# Nanobody variants against a Bacteroidota acyl carrier protein

Target, an acyl carrier protein from Bacteroidota: MVDKDLFLAGFRDLFDETDPQEIQFETQYKDLEEWSSLTVLSLIVHFEDNYKVKLSPVNIQESSTVDDLYKLIV

Starting binder, a 114-residue nanobody (VHH): QVQLQESGGGLVQAGGSLRLSCAASGSVDPFASMGWYRQAPGKQREFVAISGYLRPRYAGSVKGRFTISRDNAKNTVYLQMNSLEPEDTAVYYCNVLWGSVDYWGQGTQVTVSA

This is the structural model for those sequences.
């Protein structure tokens, strides 16, 4: 079972310059200024490498918050 | 409960360097992020640097000039500030971030004269 706080810490690391305090479980992550096609690729790699979960485009399209992404792991 | 104590601020000429330290007391998760924010007079507090979970990260305005480091054995984070500019003048605050919870220090003044 993945610790929710560790998930959030790892998710924040995907962003190079974004203030980590802007990134909370309730954050609509696709609205972040740094969200881009590079961030999508980083997210997919991150999920596979750390959680052995293969994110699909539909998973990303249907999620809105960071918490929604976390729920895909558990 | 976490209490943070900053040190190392002061007055320095442009082009100079300062090293800030922030020691955390209390129980700090070893995976919690420690970092620095700053607030200039009349401006909103802004992100400067964070040790991160896996890697350090920096605001664009300080990248290449500032280096963050962390000593987990001492629960201490450091900010090495090189090539300082008058625009770096601010109160610098230490922050610890774990999940949705954060802790703040009282701040240390950094003043960069032309």
């Amino acid at each position: 079972m993945v610790d929710k706080d560790l998930f959030l810490a790892g998710f924040r690391d995907l962003f190079d310059e974004t203030d980590p305090q802007e990134i909370q479980f309730e954050t609509q992550y696709k609205d972040l200024e740094e969200w881009s096609s590079l961030t999508v690729l980083s997210l997919i790699v991150h999920f596979e490498d750390n959680y052995k979960v293969k994110l699909s485009p539909v998973n990303i399209q249907e999620s809105s918050t960071v918490d929604d992404l976390y729920k895909l792991i558990v | 409960q976490v209490q943070l104590q900053e040190s190392g601020g002061g007055l320095v000429q442009a082009g100079g360097s300062l090293r800030l330290s922030c020691a955390a007391s209390g129980s700090v998760d070893p995976f919690a992020s420690m970092g620095w924010y700053r607030q200039a007079p009349g401006k909103q507090r802004e992100f400067v640097a964070i040790s991160g979970y896996l890697r350090p990260r920096y605001a664009g305005s300080v990248k290449g000039r500032f280096t963050i480091s962390r000593d987990n054995a001492k629960n201490t984070v450091y900010l090495q500030m090189n090539s300082l500019e008058p625009e770096d003048t601010a109160v610098y605050y230490c922050n610890v971030l774990w999940g949705s919870v954060d802790y703040w220090g009282q701040g240390t003044q950094v003043t960069v004269s032309a």

The site runs from target D3 to F25 and also includes N50. Its helical part presents L6, A9, G10, R12 and D13, followed by a loop carrying the acidic D16, E17 and D19, then P20 and Q21. In the starting binder, CDR1 touches target L6, CDR2 lies along the helix and acidic loop, CDR3 reaches from target D5 to Q24, and framework residues cover target D19 to Q21.

All structures and outcomes here reflect how a predictive model sees the interface, and none is an experimental measurement. Numbering is sequential along each chain and follows no antibody scheme. Every replacement is in the binder, and each variant is built on and compared with the running best, initially the starting design.

## I50V

I50 in CDR2 packs against target P20, and valine shortens it by one carbon. Predicted affinity rises, and the variant becomes the running best. V50 still rests on the proline. The smaller branched side chain may fit there more comfortably, though the contacts themselves do not explain the gain.

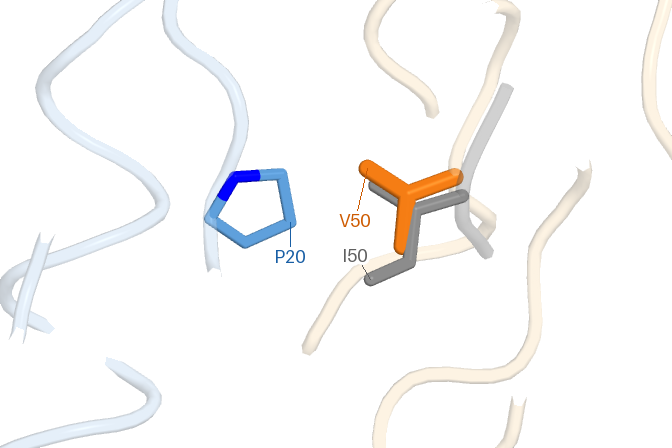
Binder I50V beside target P20, with the old side chain in gray, the new one in orange and the target in blue. The close-ups each come from a single predicted structure, whose polar contacts are dashed; a bond that most other predictions lack is treated as absent in the text.

## Y58V and D102S

Y58 in CDR2 only grazes target D16 and E17, while D102 in CDR3 hydrogen-bonds to target Q21. The pair is computed to be favorable, and both replacements carry forward.

V58 remains marginal, and S102 keeps the bond to Q21. Binder L54 gains packing on target D13, while binder S100 loses its bond to target Q24. Removing a negative charge may help against this acidic protein, but neither replacement can be credited separately.

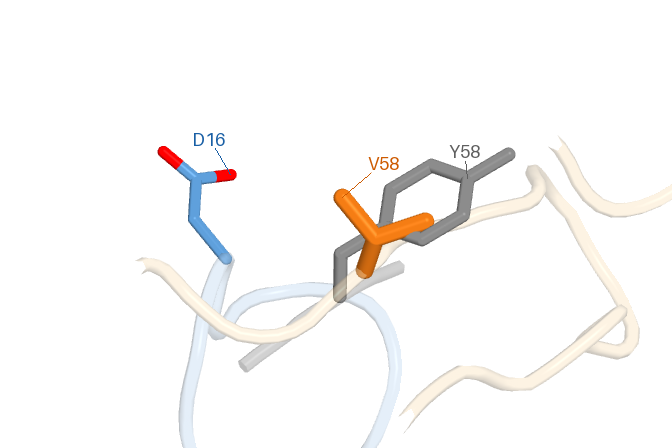
Binder Y58V with target D16.

## L54V

L54 in CDR2 packs on target G10 and D13 and makes a backbone hydrogen bond to D13. With valine here, predicted affinity falls, so the running best keeps leucine. V54 holds on to D13 but no longer reaches G10, and binder W104 loses its packing on target Q21. With the loop as it stands, leucine's extra reach probably helps cover the flat surface that a glycine leaves on a helix.

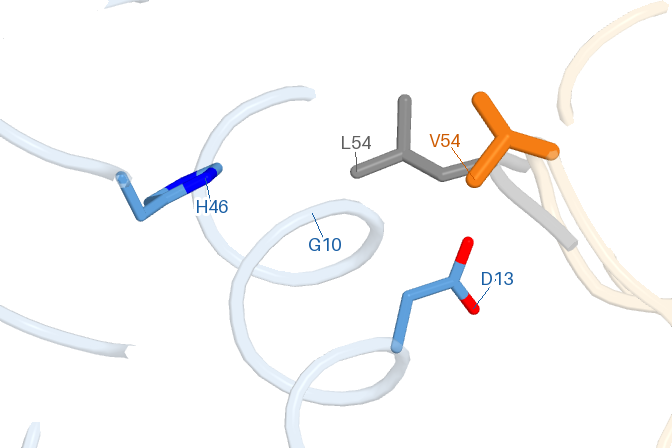
Binder L54V with target G10, D13 and H46.

## R55T and G99H

R55 in CDR2 forms a salt bridge with target D16 and hydrogen-bonds to the backbone of D13. G99 in CDR3 bonds through its own backbone to target R12. The combination is computed to be strongly unfavorable and is dropped.

The model cannot place this binder reliably, so there are no new contacts to read. Losing the charge pair and crowding the glycine position are both plausible causes.

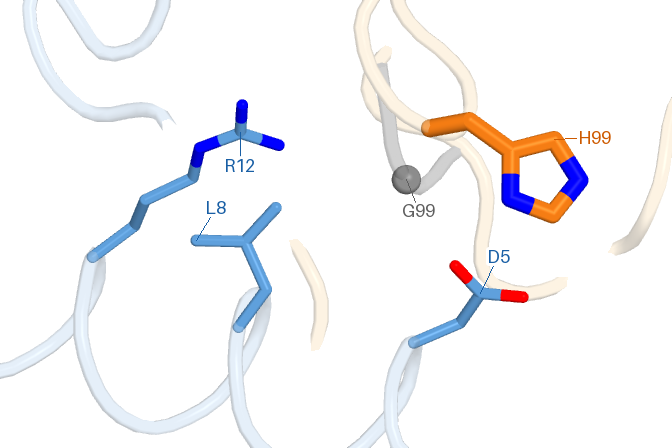
Binder G99H with target D5, L8 and R12.

## Y53L and G99Y

Y53 in CDR2 lies on target L6 and A9, with a backbone hydrogen bond to D13. G99 contributes its backbone bond to target R12. Predicted affinity falls sharply, and neither replacement is kept.

L53 preserves those tyrosine contacts, and Y99 retains the R12 bond while adding packing on target D5, L8 and F25. However, binder W98 loses target D5 and L6, and binder L54 stops packing on target D13. The new ring at 99 may displace its tryptophan neighbor, although Y53L could share the cost.

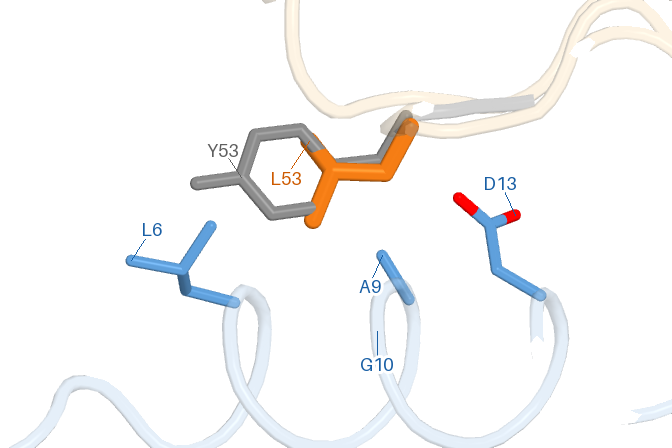
Binder Y53L with target L6, A9, G10 and D13.

## G52S and L97I

G52 in CDR2 is in faint contact with target D13, and L97 in CDR3 packs on target R12 and P20. Predicted affinity is essentially unchanged, and the running best stands.

S52 hydrogen-bonds to D13, and I97 trades P20 for Q21. Binder R55 gains a bond to the backbone of target F15, and binder S100 one to target Q24. Meanwhile, binder Y53 and L54 lose their backbone bonds to D13, so gains and losses may simply cancel.

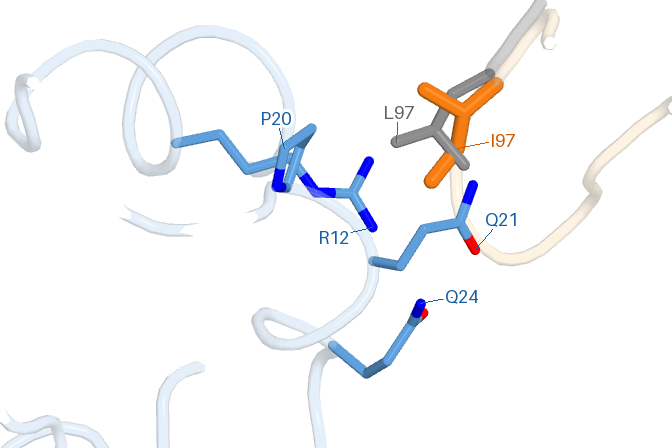
Binder L97I with target R12, P20, Q21 and Q24.

## L97Q

Glutamine puts a polar amide where L97 packs on target R12 and P20. The replacement is computed to be unfavorable and is not retained. Q97 hydrogen-bonds to R12 but gives up the packing on both residues. Nonpolar contact with the proline ring and the arginine's carbon chain appears to be worth more here than the added bond.

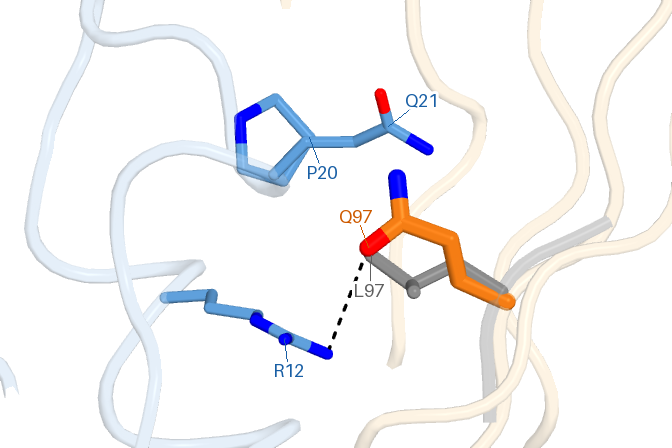
Binder L97Q with target R12, P20 and Q21.

## L54N and S100Y

L54 covers target G10 and D13, whereas S100 in CDR3 now only brushes target Q24. Predicted affinity falls with this pair, leaving the running best in place.

N54 keeps only the backbone bond to D13, and Y100 packs on target Q24 and F25. The lost leucine packing may outweigh what the ring adds, but their separate effects are unknown.

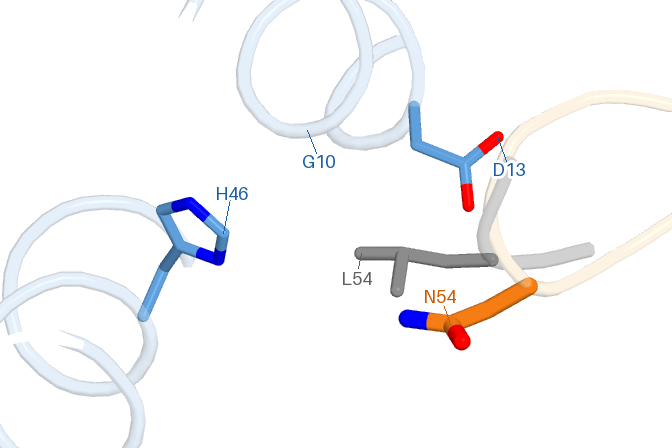
Binder L54N with target G10, D13 and H46.

## G52R and N95L

Both original residues sit at the edge of contact, G52 near target D13 and N95, in CDR3, near target Q21. A large fall in predicted affinity follows, and the variant is set aside.

No reliable binding pose emerges. Arginine might seem suited to a nearby aspartate, but the glycine position may lack room for it. Leucine also removes a polar group beside Q21, and either change could be responsible.

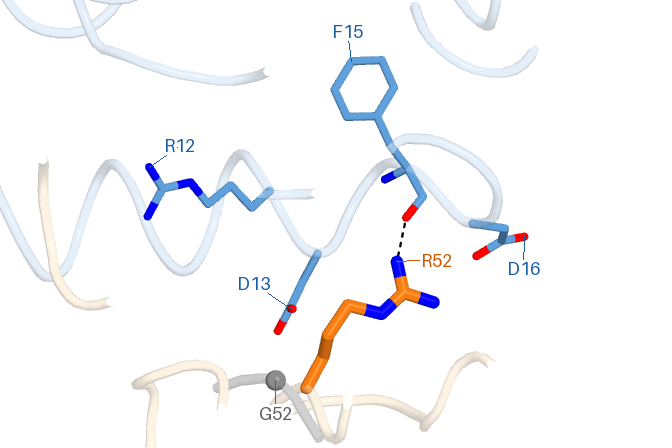
Binder G52R with target R12, D13, F15 and D16.

## R55H and V58Y

R55 pairs with target D16 and bonds to the backbone of D13. V58, which skims target D16 and E17, reverts to the starting tyrosine. Together they are computed to be highly unfavorable, and the running best is unchanged.

H55 makes only glancing contact with target D13, F15 and D16. Y58 gains a backbone-to-backbone bond with D16 and binder Y53 gains packing on D13, while binder W104 loses target Q21. Histidine is shorter than arginine and mostly neutral, so the missing salt bridge is a likely contributor.

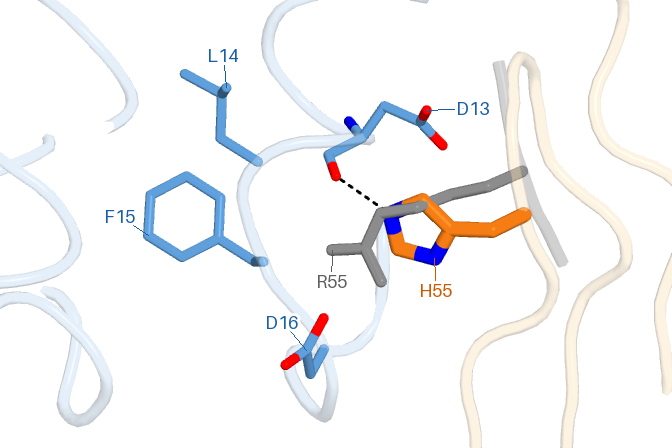
Binder R55H with target D13, L14, F15 and D16.

## L54M and L97V

These replacements alter two packing leucines, L54 on target G10 and D13, and L97 on target R12 and P20. Predicted affinity falls steeply, so both leucines stay.

M54 retains just its backbone bond to D13, and V97 packs on target Q21 in place of R12 and P20. Binder Y53 picks up packing on D13. Both new residues are hydrophobic, which suggests that shape and reach matter as well as nonpolar character.

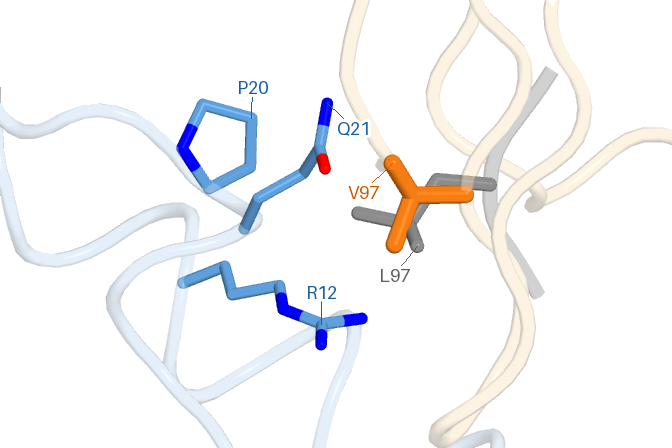
Binder L97V with target R12, P20 and Q21.

## R57V and N95K

R57 in CDR2 hydrogen-bonds to the backbone of target R12, F15 and T18, forms a salt bridge with D13 and packs on D16. N95 lightly touches target Q21. The variant is computed to be very unfavorable and goes no further.

The model finds no dependable arrangement for the complex. Valine cannot reproduce arginine's side-chain hydrogen bonds, a plausible cause, though the longer, charged lysine at 95 may also interfere.

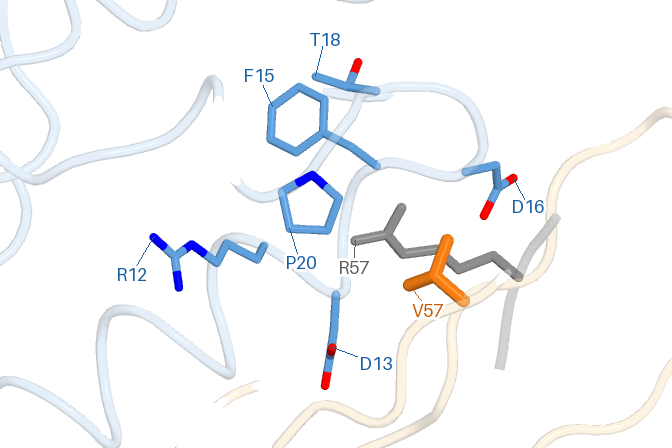
Binder R57V with target R12, D13, F15, D16, T18 and P20.

## R57Y and S100I

Tyrosine replaces R57, with its bonds to the target backbone and salt bridge to D13, and isoleucine replaces S100 at the fringe of target Q24. Predicted affinity falls, and neither is adopted.

Y57 packs on target D13 and D16 without those polar interactions, and I100 stays peripheral. Binder R55 gains a bond to the backbone of target F15. The ring probably fills some of the space while lacking the charge and hydrogen-bond donors that suit this loop.

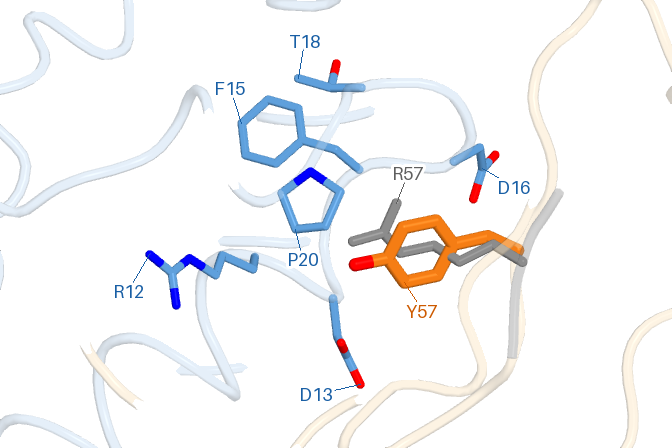
Binder R57Y with target R12, D13, F15, D16, T18 and P20.

## L54W and V58I

Both side chains grow here: L54, which packs on target G10 and D13, and V58, which hardly reaches target D16 and E17. The result is computed to be unfavorable, and the running best remains.

W54 keeps the packing and backbone bond at D13 but misses G10, and I58 is still marginal. Extra bulk does not seem to substitute for leucine's fit on the helix.

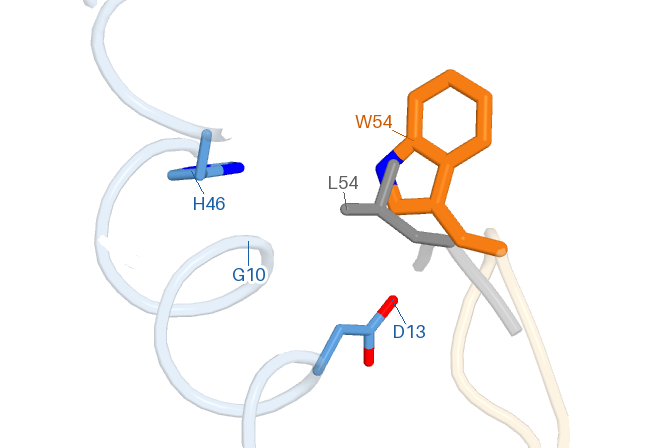
Binder L54W with target G10, D13 and H46.

## L54V and P56L

Valine again replaces L54 on target G10 and D13, this time alongside leucine for P56, a CDR2 residue with no consistent target contact. Predicted affinity rises, and this variant takes over as the running best.

V54 keeps only its backbone bond to D13, and L56 makes no stable contact either. Their neighbors shift: binder Y53 packs on D13, binder R55 adds a backbone bond to it, and binder R57 exchanges its D13 salt bridge for a bond to the backbone of target D16.

Since L54V alone is computed to be unfavorable on the same background, P56L makes the difference. Removing proline's backbone constraint may let CDR2 settle differently. Whether P56L would help without V54 is untested.

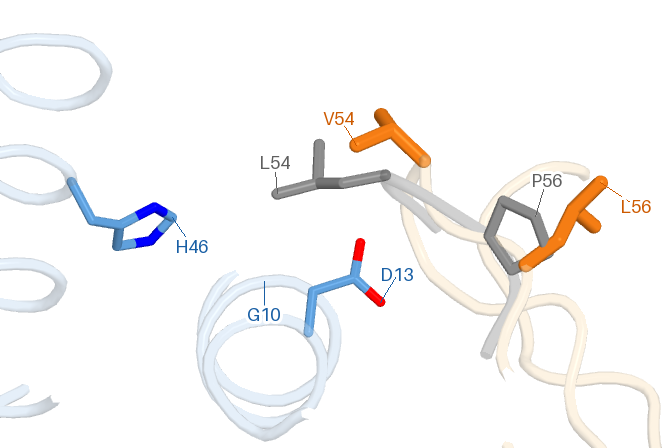
Binder L54V and P56L with target G10, D13 and H46.

## G99R

Arginine adds a long, charged side chain to G99, whose backbone bonds to target R12. Predicted affinity falls markedly, and glycine stays.

R99 keeps that bond and gains packing and a salt bridge with target D5. Elsewhere, binder Y53 loses packing on target L6 and D13, and binder N95 loses a hydrogen bond to target Q21. Together with the histidine and tyrosine variants, this suggests that a large side chain at 99 disturbs how the binder seats, even when it finds partners of its own.

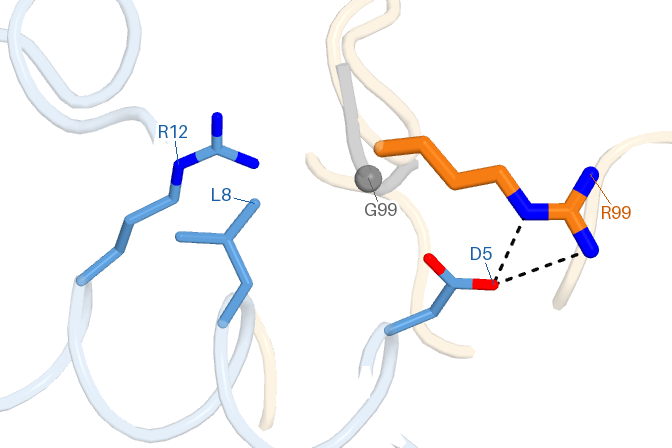
Binder G99R with target D5, L8 and R12.

## F31R and R57Y

F31 in CDR1 packs on target L6. R57 now bonds to the backbone of target F15, D16 and T18 and packs on F15 and D16. This pair is computed to be strongly unfavorable and is discarded.

R31 still touches L6, while Y57 bonds to target R12 and D13 and packs on F15. Binder Y53 loses target L6 and A9, and binder F47 loses target P20. A charge at the nonpolar patch and a weaker hold on the acidic loop could both contribute.

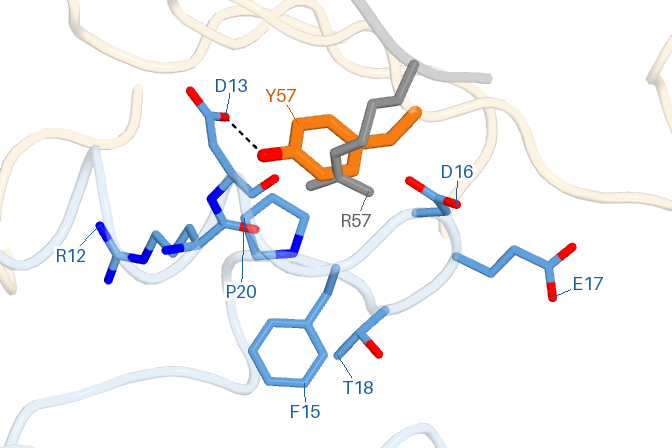
Binder R57Y with target R12, D13, F15, D16, E17, T18 and P20.

## Y53F and L97I

Y53 spans target L6, A9, G10 and D13, and L97 packs on target R12, P20 and Q21. With both replaced, predicted affinity falls, and the running best holds.

F53 reproduces the tyrosine's contacts, including the backbone bond to D13, whereas I97 loses R12. That lost packing is a candidate explanation, but L97I also appears in the neutral pair with G52S, so a cost from removing the tyrosine hydroxyl remains possible.

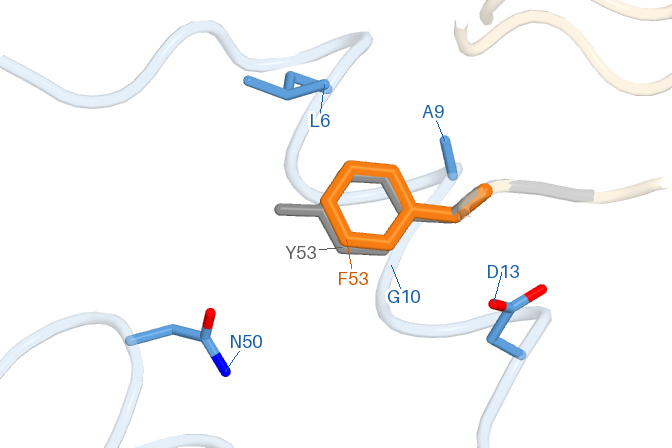
Binder Y53F with target L6, A9, G10, D13 and N50.

## F31D and G52S

F31 rests on target L6, and G52 lies just within reach of target D13. The combination is computed to be unfavorable and is not carried forward.

D31 still contacts L6, S52 hydrogen-bonds to D13, and binder R55 gains a bond to the backbone of target F15. Binder Y53 loses its packing on target L6 and G10 and its backbone bond to D13. As in the earlier G52S variant, serine seems to compete with the loop's backbone for D13, and aspartate is probably a poor partner for L6.

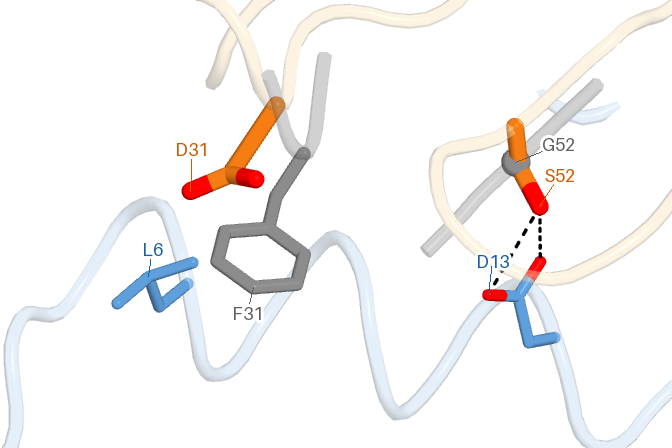
Binder F31D and G52S with target L6 and D13.

## The resulting design and what the target favors

The best design overall carries I50V, L54V, P56L, Y58V and D102S. Its predicted affinity is far higher than that of the start, and its interface is modelled with confidence.

Final sequence: QVQLQESGGGLVQAGGSLRLSCAASGSVDPFASMGWYRQAPGKQREFVAVSGYVRLRVAGSVKGRFTISRDNAKNTVYLQMNSLEPEDTAVYYCNVLWGSVSYWGQGTQVTVSA

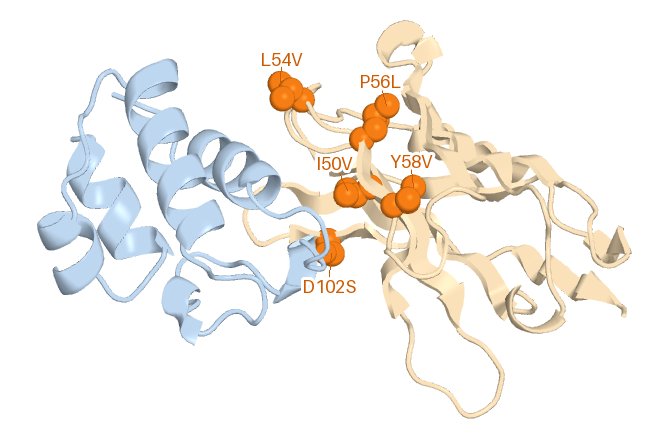
The whole final complex, with the target in pale blue, the binder in pale orange and side chains that differ from the start as orange spheres.

Around target L6, the predictions favor keeping the aromatic binder residues F31, Y53 and W98. Target D13 and the acidic loop suit CDR2 backbone hydrogen bonds and the arginines at binder 55 and 57, with R55 pairing with target D16 and R57 bonding to the target backbone. Support for most of these residues comes from contacts and paired replacements, so their individual weights are uncertain.

Target P20 suits nonpolar packing from binder V50 and L97, alongside framework F47. Binder Y37 bonds to target D19, and the small, neutral, polar N95 and S102 bond to target Q21. At binder 54, leucine is favored while 56 is proline, but valine with L56 does better in the predictions.

The predictions favor glycine at binder 99 and offer no reason to replace the one at 52. They argue against bulk at these positions, charge at 31, a polar residue at 97 and loss of either CDR2 arginine. A new hydrogen bond or salt bridge is not expected to help when it costs the packing around it.